# Nanobody substitutions against an HNH nuclease domain-containing protein

The target is an HNH nuclease domain-containing protein.

Target sequence: MDAALTRLVWQRAKGCCEYCQTPQAADEIAFQIDHVMARKHGGPTTVDNLCLSCFHCNSSKGSDIATLAPRTRRLVPLFNPRRQEWPRHFRWEGAYQVGRTQIGDATIVLLKINDPFRVDLRETLIEEGVFPPV

Starting nanobody, numbered sequentially along the chain: EVQLLESGGGEVQPGGSLRLSCAASGFTFSSYWMSWYRQAPGKQREWVSVIFRSGKTKYAESVKGRFTISRDNAKNTLYLQMSSLRAEDTAVYYCARKDGIGEGYEITSWGQGTLVTVKP

Predicted starting complex, target first:
């Protein structure tokens, strides 16, 4: 992937994970440019299928594009940062990411966004006055 | 010009203790998150610990309970108190300033390093 595409993806995301909004500056592990639809599923390497993701979101997502909604057990797609608006599916309640939709709820569970160590980091960032990002 | 100067490294027996210092200048020390990293021979540099502006701290799992990061903002100095040292702690230890939040940049300000050797 060329340097111009890499720079565009990082600048578009403002250096934050496009799933959990954690800034790269707050994390010791380098964020990755990830295919929203994995290459395994035929996802192209283009600006409309790439996102910036933290290590934990990327690792938990893998090649998945859908999962079961927590309460209804219906198969729903994961949040797609290239097609969907983050605030329509999520909000912050303190350091917890809370779903507004079944897609939001399912994404939070699959990506383990509210695991204790991730919540603990966001609590620190809130105390530092740098989270959530503007 | 940002300057970070580590000191306090040396040779120590297993189970021993050392205190590393990092003298900082050229920036407003109290406004930045500060970190320690280390690099063992033939290994990649790895994160050890961070201290935030509030004084909250985080540690790599391999050093939790043995290492303590602290800062003295009046002296522009970062510290790493190391105890219960093991052979695998042998490395060059680097002081690092984390750059700003929201730009996605990596740490760009490093010290020259101080060598810690834990004898077998």
């Amino acid at each position: 992937m060329d340097a111009a595409l890499t720079r565009l993806v990082w600048q578009r995301a403002k250096g934050c994970c496009e799933y959990c909004q954690t800034p790269q500056a707050a994390d010791e592990i380098a964020f990755q440019i990830d295919h929203v639809m994995a290459r395994k599923h035929g996802g192209p390497t283009t600006v409309d299928n790439l996102c910036l993701s933290c290590f934990h979101c990327n690792s938990s997502k893998g090649s998945d594009i859908a999962t079961l909604a927590p309460r209804t057990r219906r198969l729903v797609p994961l949040f797609n940062p290239r097609r969907q608006e983050w605030p329509r599916h999520f909000r912050w309640e303190g350091a917890y990411q809370v779903g507004r939709t079944q897609i939001g709820d399912a994404t939070i569970v699959l990506l383990k966004i509210n695991d204790p160590f991730r919540v603990d980091l966001r609590e620190t960032l809130i105390e530092e006055g740098v989270f959530p990002p503007v | 010009e940002v300057q970070l100067l580590e000191s306090g490294g040396g040779e120590v027996q297993p189970g021993g203790s050392l205190r590393l210092s990092c003298a900082a200048s050229g920036f407003t020390f109290s406004s930045y998150w500060m970190s320690w990293y280390r690099q063992a021979p033939g290994k990649q540099r790895e994160w050890v610990s961070v201290i935030f502006r509030s004084g909250k701290t985080k540690y790599a799992e391999s050093v939790k309970g043995r290492f303590t990061i602290s800062r003295d903002n009046a002296k522009n100095t970062l510290y790493l108190q190391m105890s219960s040292l093991r052979a695998e702690d042998t490395a060059v230890y680097y002081c690092a300033r984390k750059d700003g939040i929201g730009e996605g940049y990596e740490i760009t300000s490093w010290g020259q390093g101080t060598l810690v050797t834990v004898k077998p």

All structures and binding changes described here are computational predictions, and none has been confirmed by measurement.

## F52E and G102E

The first design places glutamates in the nanobody's CDR2 and CDR3. F52 rests against target helix residues T124 and E128, while G102 only grazes target K14 and P23.

The pair is expected to reduce affinity sharply, so the starting design remains the incumbent. No reliable bound pose emerges. Replacing a ring with a negative charge beside target E128 is a plausible cause, although this design cannot separate the two substitutions.

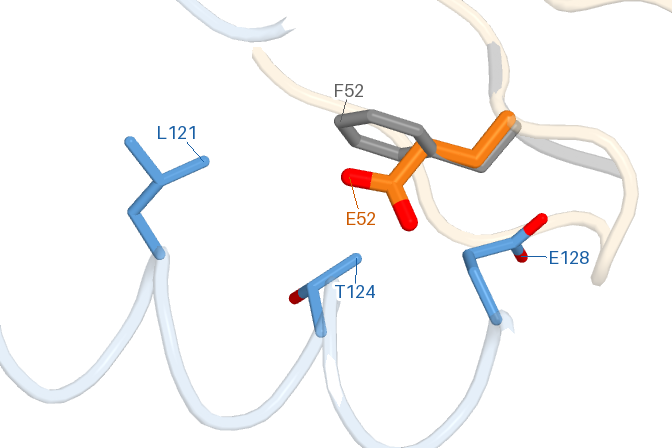
F52E laid onto the earlier pose, with the old side chain in gray, the new one in orange, and target L121, T124 and E128 in blue. In every panel, a dashed line is a polar contact in that particular model; only those that persist from model to model count as bonds in the text.

## K98Q

K98Q removes the positive charge from a CDR3 residue that touches target loop residue A25.

The design scores below the incumbent and is set aside. Its placement on the target is uncertain, so contacts cannot explain the loss, though lysine may better suit a loop that carries the acidic D27 and E28.

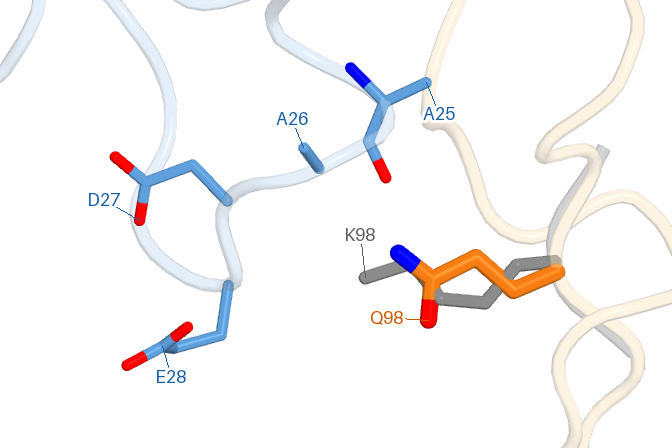
K98Q superimposed on the earlier pose, near target A25, A26, D27 and E28.

## F52Y

F52Y adds a hydroxyl to the CDR2 ring that lies against target T124 and E128.

The result is a predicted gain, and this design becomes the incumbent. Y52 keeps both contacts, while binder K56 stops packing against target T124. Tyrosine may suit this polar stretch of helix by combining a flat ring with a polar tip, but no new hydrogen bond appears to account for the gain.

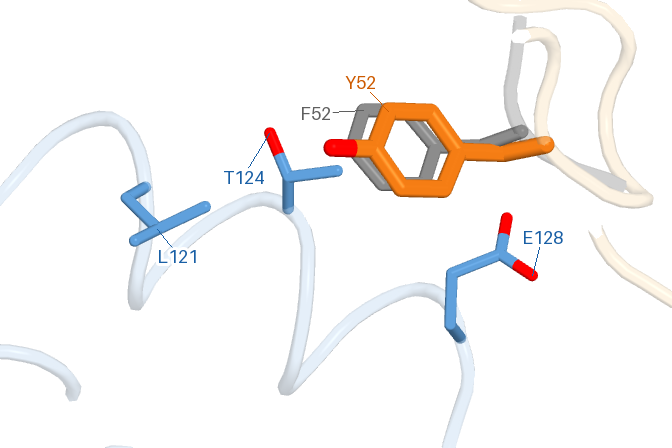
F52Y beside target L121, T124 and E128.

## I101T and Y105G

This design shrinks two CDR3 side chains. In the incumbent, I101 contacts target P23, and Y105 both packs against and hydrogen-bonds to target R7.

Predicted affinity is about unchanged, and neither substitution is kept. T101 merely brushes target A25, and G105 has only marginal contact with target Q24 and A25. The old contacts may contribute little in this arrangement of the loop, or the two changes may offset each other.

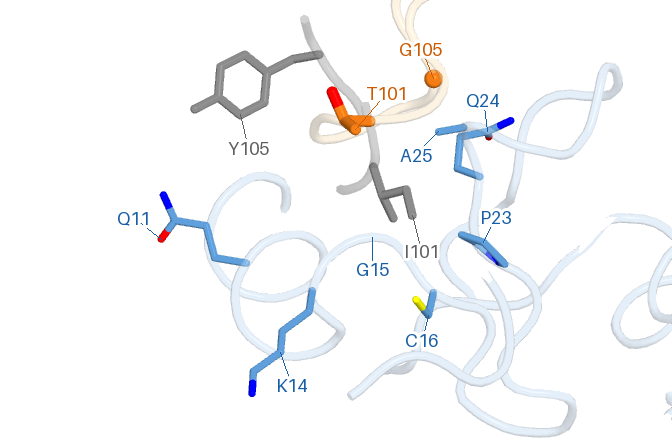
I101T and Y105G with target residues including K14, P23, Q24 and A25.

## E103S and G104Y

In CDR3, serine replaces E103, which has no stable target partner, and tyrosine replaces G104, which lightly touches target W10.

The combination is computed to be unfavorable, and the incumbent stands. The complex cannot be modelled with confidence. A bulky residue in place of glycine could restrict the loop's shape, but either substitution may be responsible.

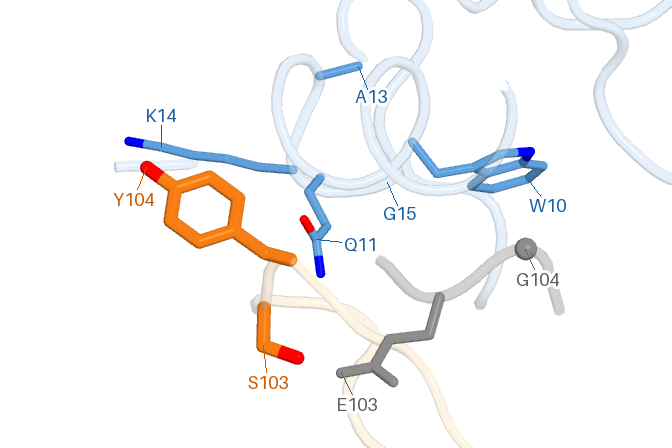
G104Y and E103S laid onto the earlier pose, with target W10, Q11, A13, K14 and G15.

## S54R and K58R

Two CDR2 positions become arginine. S54 hydrogen-bonds to target E128 through both its side chain and its backbone, and K58 forms a salt bridge with target D120.

This design outperforms the incumbent in silico, so both substitutions are carried forward with Y52. R54 retains the backbone bond to E128 and lies against target E127. R58 keeps the salt bridge and packs against target F117 and L121. Elsewhere, binder K56 regains target T124, while binder I101 loses target P23. Long, positive side chains plausibly suit this acidic helix, though neither arginine can be credited alone.

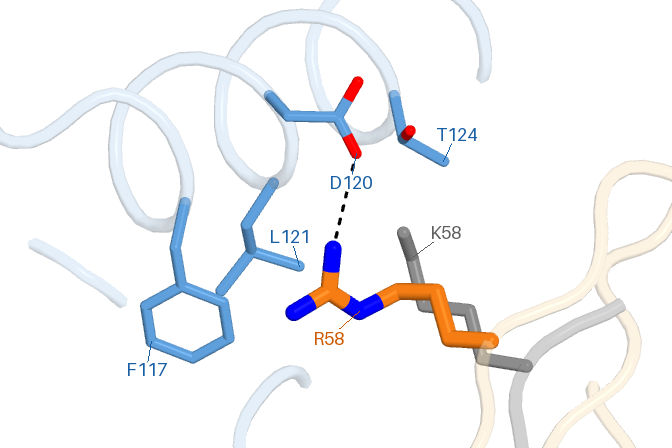
K58R among target F117, D120, L121 and T124.

## G100F

G100F puts an aromatic ring on a CDR3 glycine that makes only glancing contact with target A25.

The substitution is expected to enhance affinity and joins the incumbent. F100 sits against target A25 and V130, probably covering nonpolar surface that glycine leaves open.

Neighboring contacts change too. Binder E103 now packs against target K14, binder G104 forms a backbone hydrogen bond with that lysine, and binder R54 bonds to the backbone of target E127. In exchange, R58 loses its salt bridge to target D120, I101 leaves target V130, and Y105 leaves target W10. Some of the benefit may therefore come from a resettled loop.

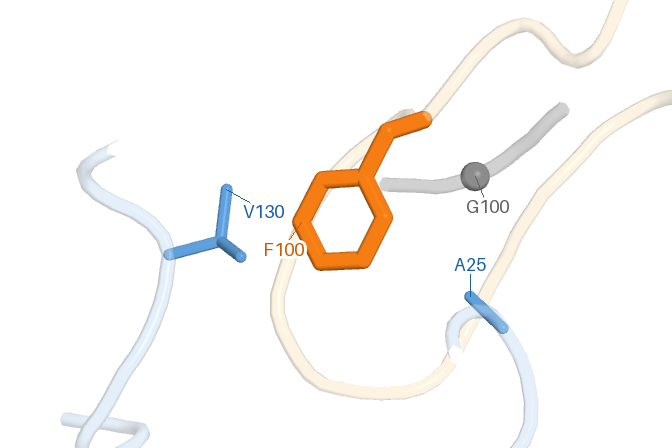
G100F next to target A25 and V130.

## Y52E

Y52E exchanges the CDR2 ring on target T124 and E128 for a carboxylate.

A large predicted loss follows, and Y52 stays. No dependable pose is obtained, but lost ring packing and repulsion from target E128 are likely reasons. Here glutamate is tested alone, which supports the suspicion that it also hurts the F52E and G102E pair.

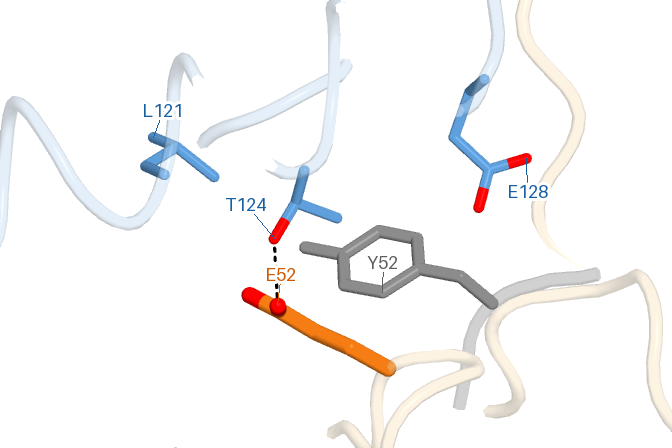
Y52E with target L121, T124 and E128.

## G104I

G104I adds a branched side chain where the CDR3 backbone hydrogen-bonds to the backbones of target K14 and A25.

The design scores far below the incumbent and is dropped. The pose shifts, leaving I104 with only a faint contact to target W10. Binder E103 and Y105 both lose their packing against target K14, and Y105 loses its bond to the W10 backbone. Glycine probably permits a close approach or backbone conformation that isoleucine cannot match.

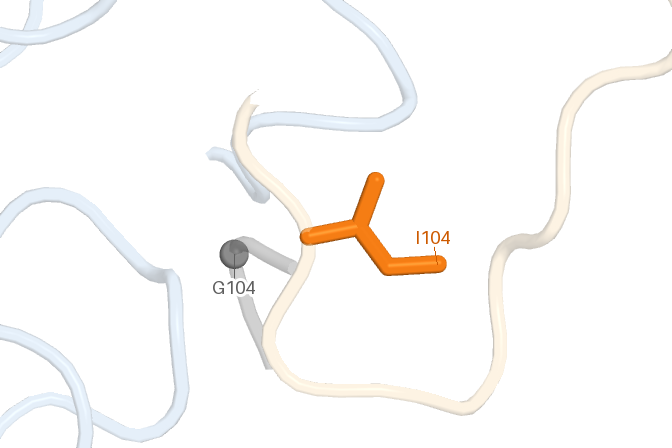
G104I, with the old binder laid onto the new pose.

## K56Y

Tyrosine replaces K56 in CDR2. The lysine forms a salt bridge with target D120, and it also hydrogen-bonds to and packs against target T124.

This change is computed to be strongly unfavorable, so K56 is retained. Y56 preserves only the packing, and binder R54 loses its bond to the backbone of target E127. A ring apparently cannot make up for the charge pairing and hydrogen bonding that lysine provides here.

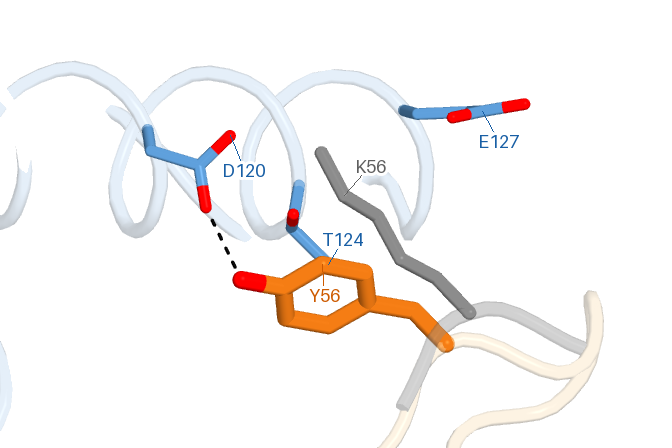
K56Y alongside target D120, T124 and E127.

## Y105E

Y105E alters a CDR3 tyrosine that now lies against target K14 and G15 and hydrogen-bonds to the backbones of target W10 and G15.

The design underperforms in silico and is not kept. E105 only skims target A25, and the bonds from binder G104 to target K14 and from binder R54 to target E127 disappear. The ring may help seat CDR3. Its removal is tolerated in the earlier I101T and Y105G pair, so its value may depend on the loop arrangement that accompanies F100, or glutamate may carry its own penalty.

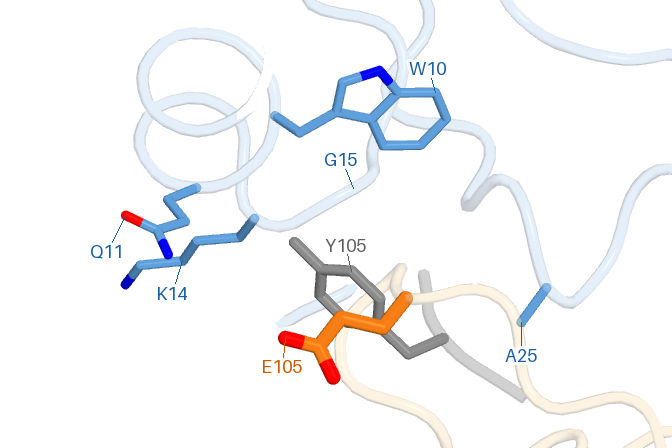
Y105E with target W10, Q11, K14, G15 and A25.

## E103D

E103D keeps the negative charge but shortens the CDR3 side chain that rests on target K14.

The outcome is a predicted loss, leaving the incumbent in place. D103 finds no lasting partner. Binder G104 loses its backbone bonds to target K14 and A25, and binder Y105 trades its hydrogen bond to target W10 for packing. Glutamate's extra methylene may supply the reach that steadies this segment.

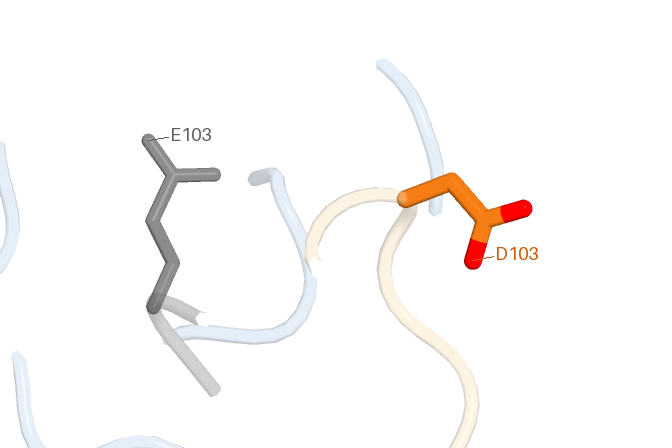
E103D, with the old binder superimposed on the new pose.

## E103Q

E103Q keeps the length of the side chain touching target K14 but removes its charge.

The design scores about level with the incumbent, which retains E103. Q103 still packs against K14 and adds a hydrogen bond to the backbone of target V134, while binder R54 loses its bond to target E127. Together with E103D, this suggests that length matters more than charge here.

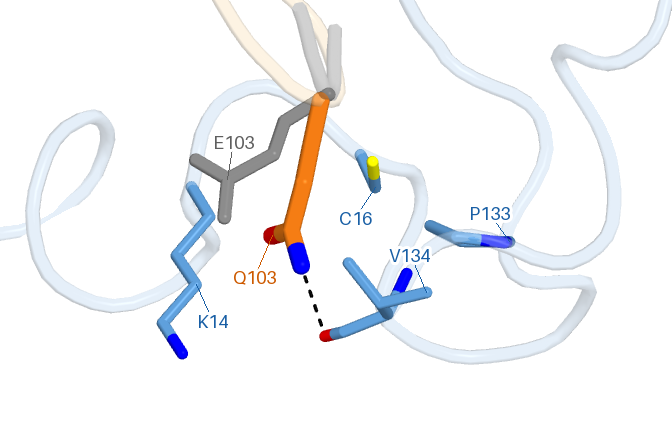
E103Q near target K14, C16, P133 and V134.

## R58Y

R58Y replaces a CDR2 arginine that, in the incumbent, contacts target L121 and forms a salt bridge with target E28.

The substitution is computed to be roughly neutral, and R58 stays. Y58 maintains the L121 contact and hydrogen-bonds to target D120 and T124, while binder K56 loses its own bond to T124. The polar interactions gained may simply balance those given up.

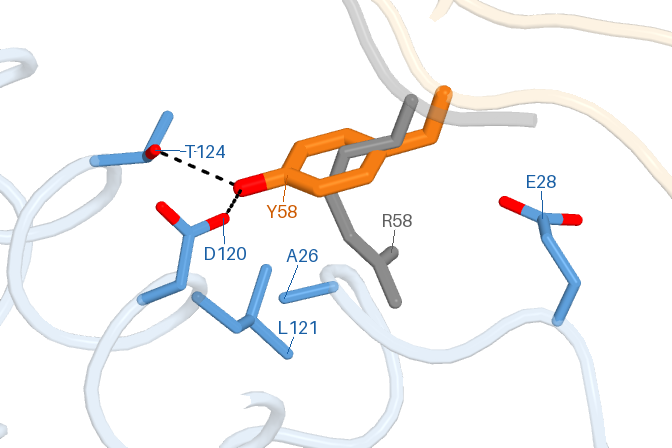
R58Y with target A26, E28, D120, L121 and T124.

## K56S and G104F

Serine replaces the CDR2 lysine that engages target D120 and T124. Phenylalanine replaces the CDR3 glycine whose backbone bonds to target K14 and A25.

Together they are expected to reduce affinity greatly, and both are rejected. The model gives no trustworthy pose, and the loss cannot be apportioned. It is consistent with K56Y and G104I, which show that each position is sensitive on its own.

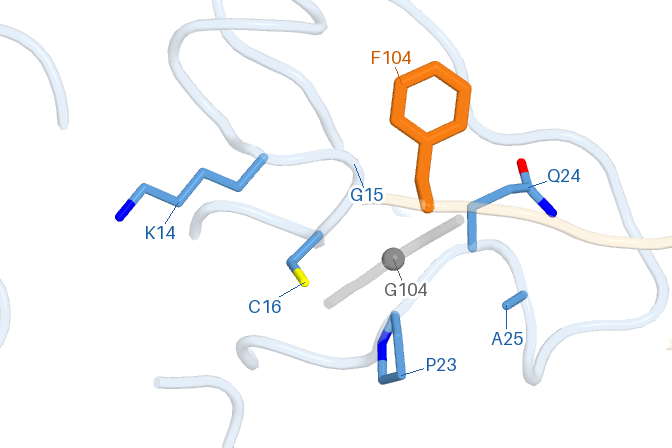
G104F laid onto the earlier pose, with target K14 to C16 and P23 to A25.

## The final design: F52Y, S54R, K58R and G100F

The best design of the series carries these four substitutions. It scores far above the starting nanobody, and its interface is predicted with confidence.

Final sequence: EVQLLESGGGEVQPGGSLRLSCAASGFTFSSYWMSWYRQAPGKQREWVSVIYRRGKTRYAESVKGRFTISRDNAKNTLYLQMSSLRAEDTAVYYCARKDFIGEGYEITSWGQGTLVTVKP

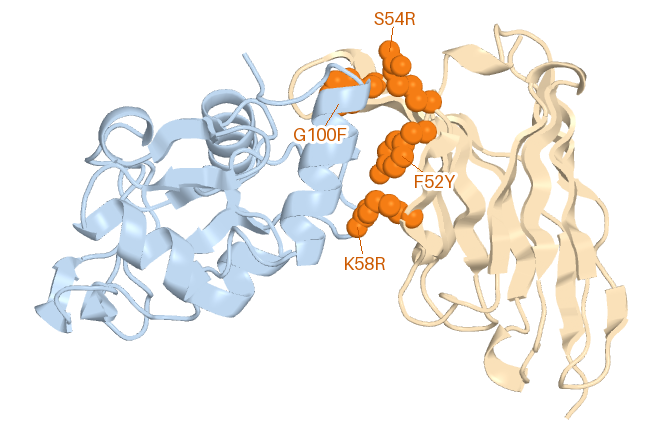
The whole final complex, with the target in pale blue, the binder in pale orange, and side chains that differ from the start as orange spheres.

## What this target wants from a binder

Along the target's acidic helix from D120 to E128, the predictions favor aromatic packing flanked by positive side chains. In CDR2, that means a ring at 52, preferably tyrosine, and lysine at 56. Arginines at 54 and 58 are favored as a pair, though tyrosine does about as well at 58. Binder W33 and R53 also engage target E128, and framework W47 contacts target E28, but alternatives to these are untested.

At the target's loops, the predictions favor a CDR3 with phenylalanine at 100 to cover target A25 and V130, glutamate or glutamine at 103 to reach target K14, glycine at 104 for backbone hydrogen bonding, and tyrosine at 105.

The binder changes they disfavor are glutamate at 52 or 105, bulk at 104, a shorter side chain at 103, and loss of the lysine at 56 or 98.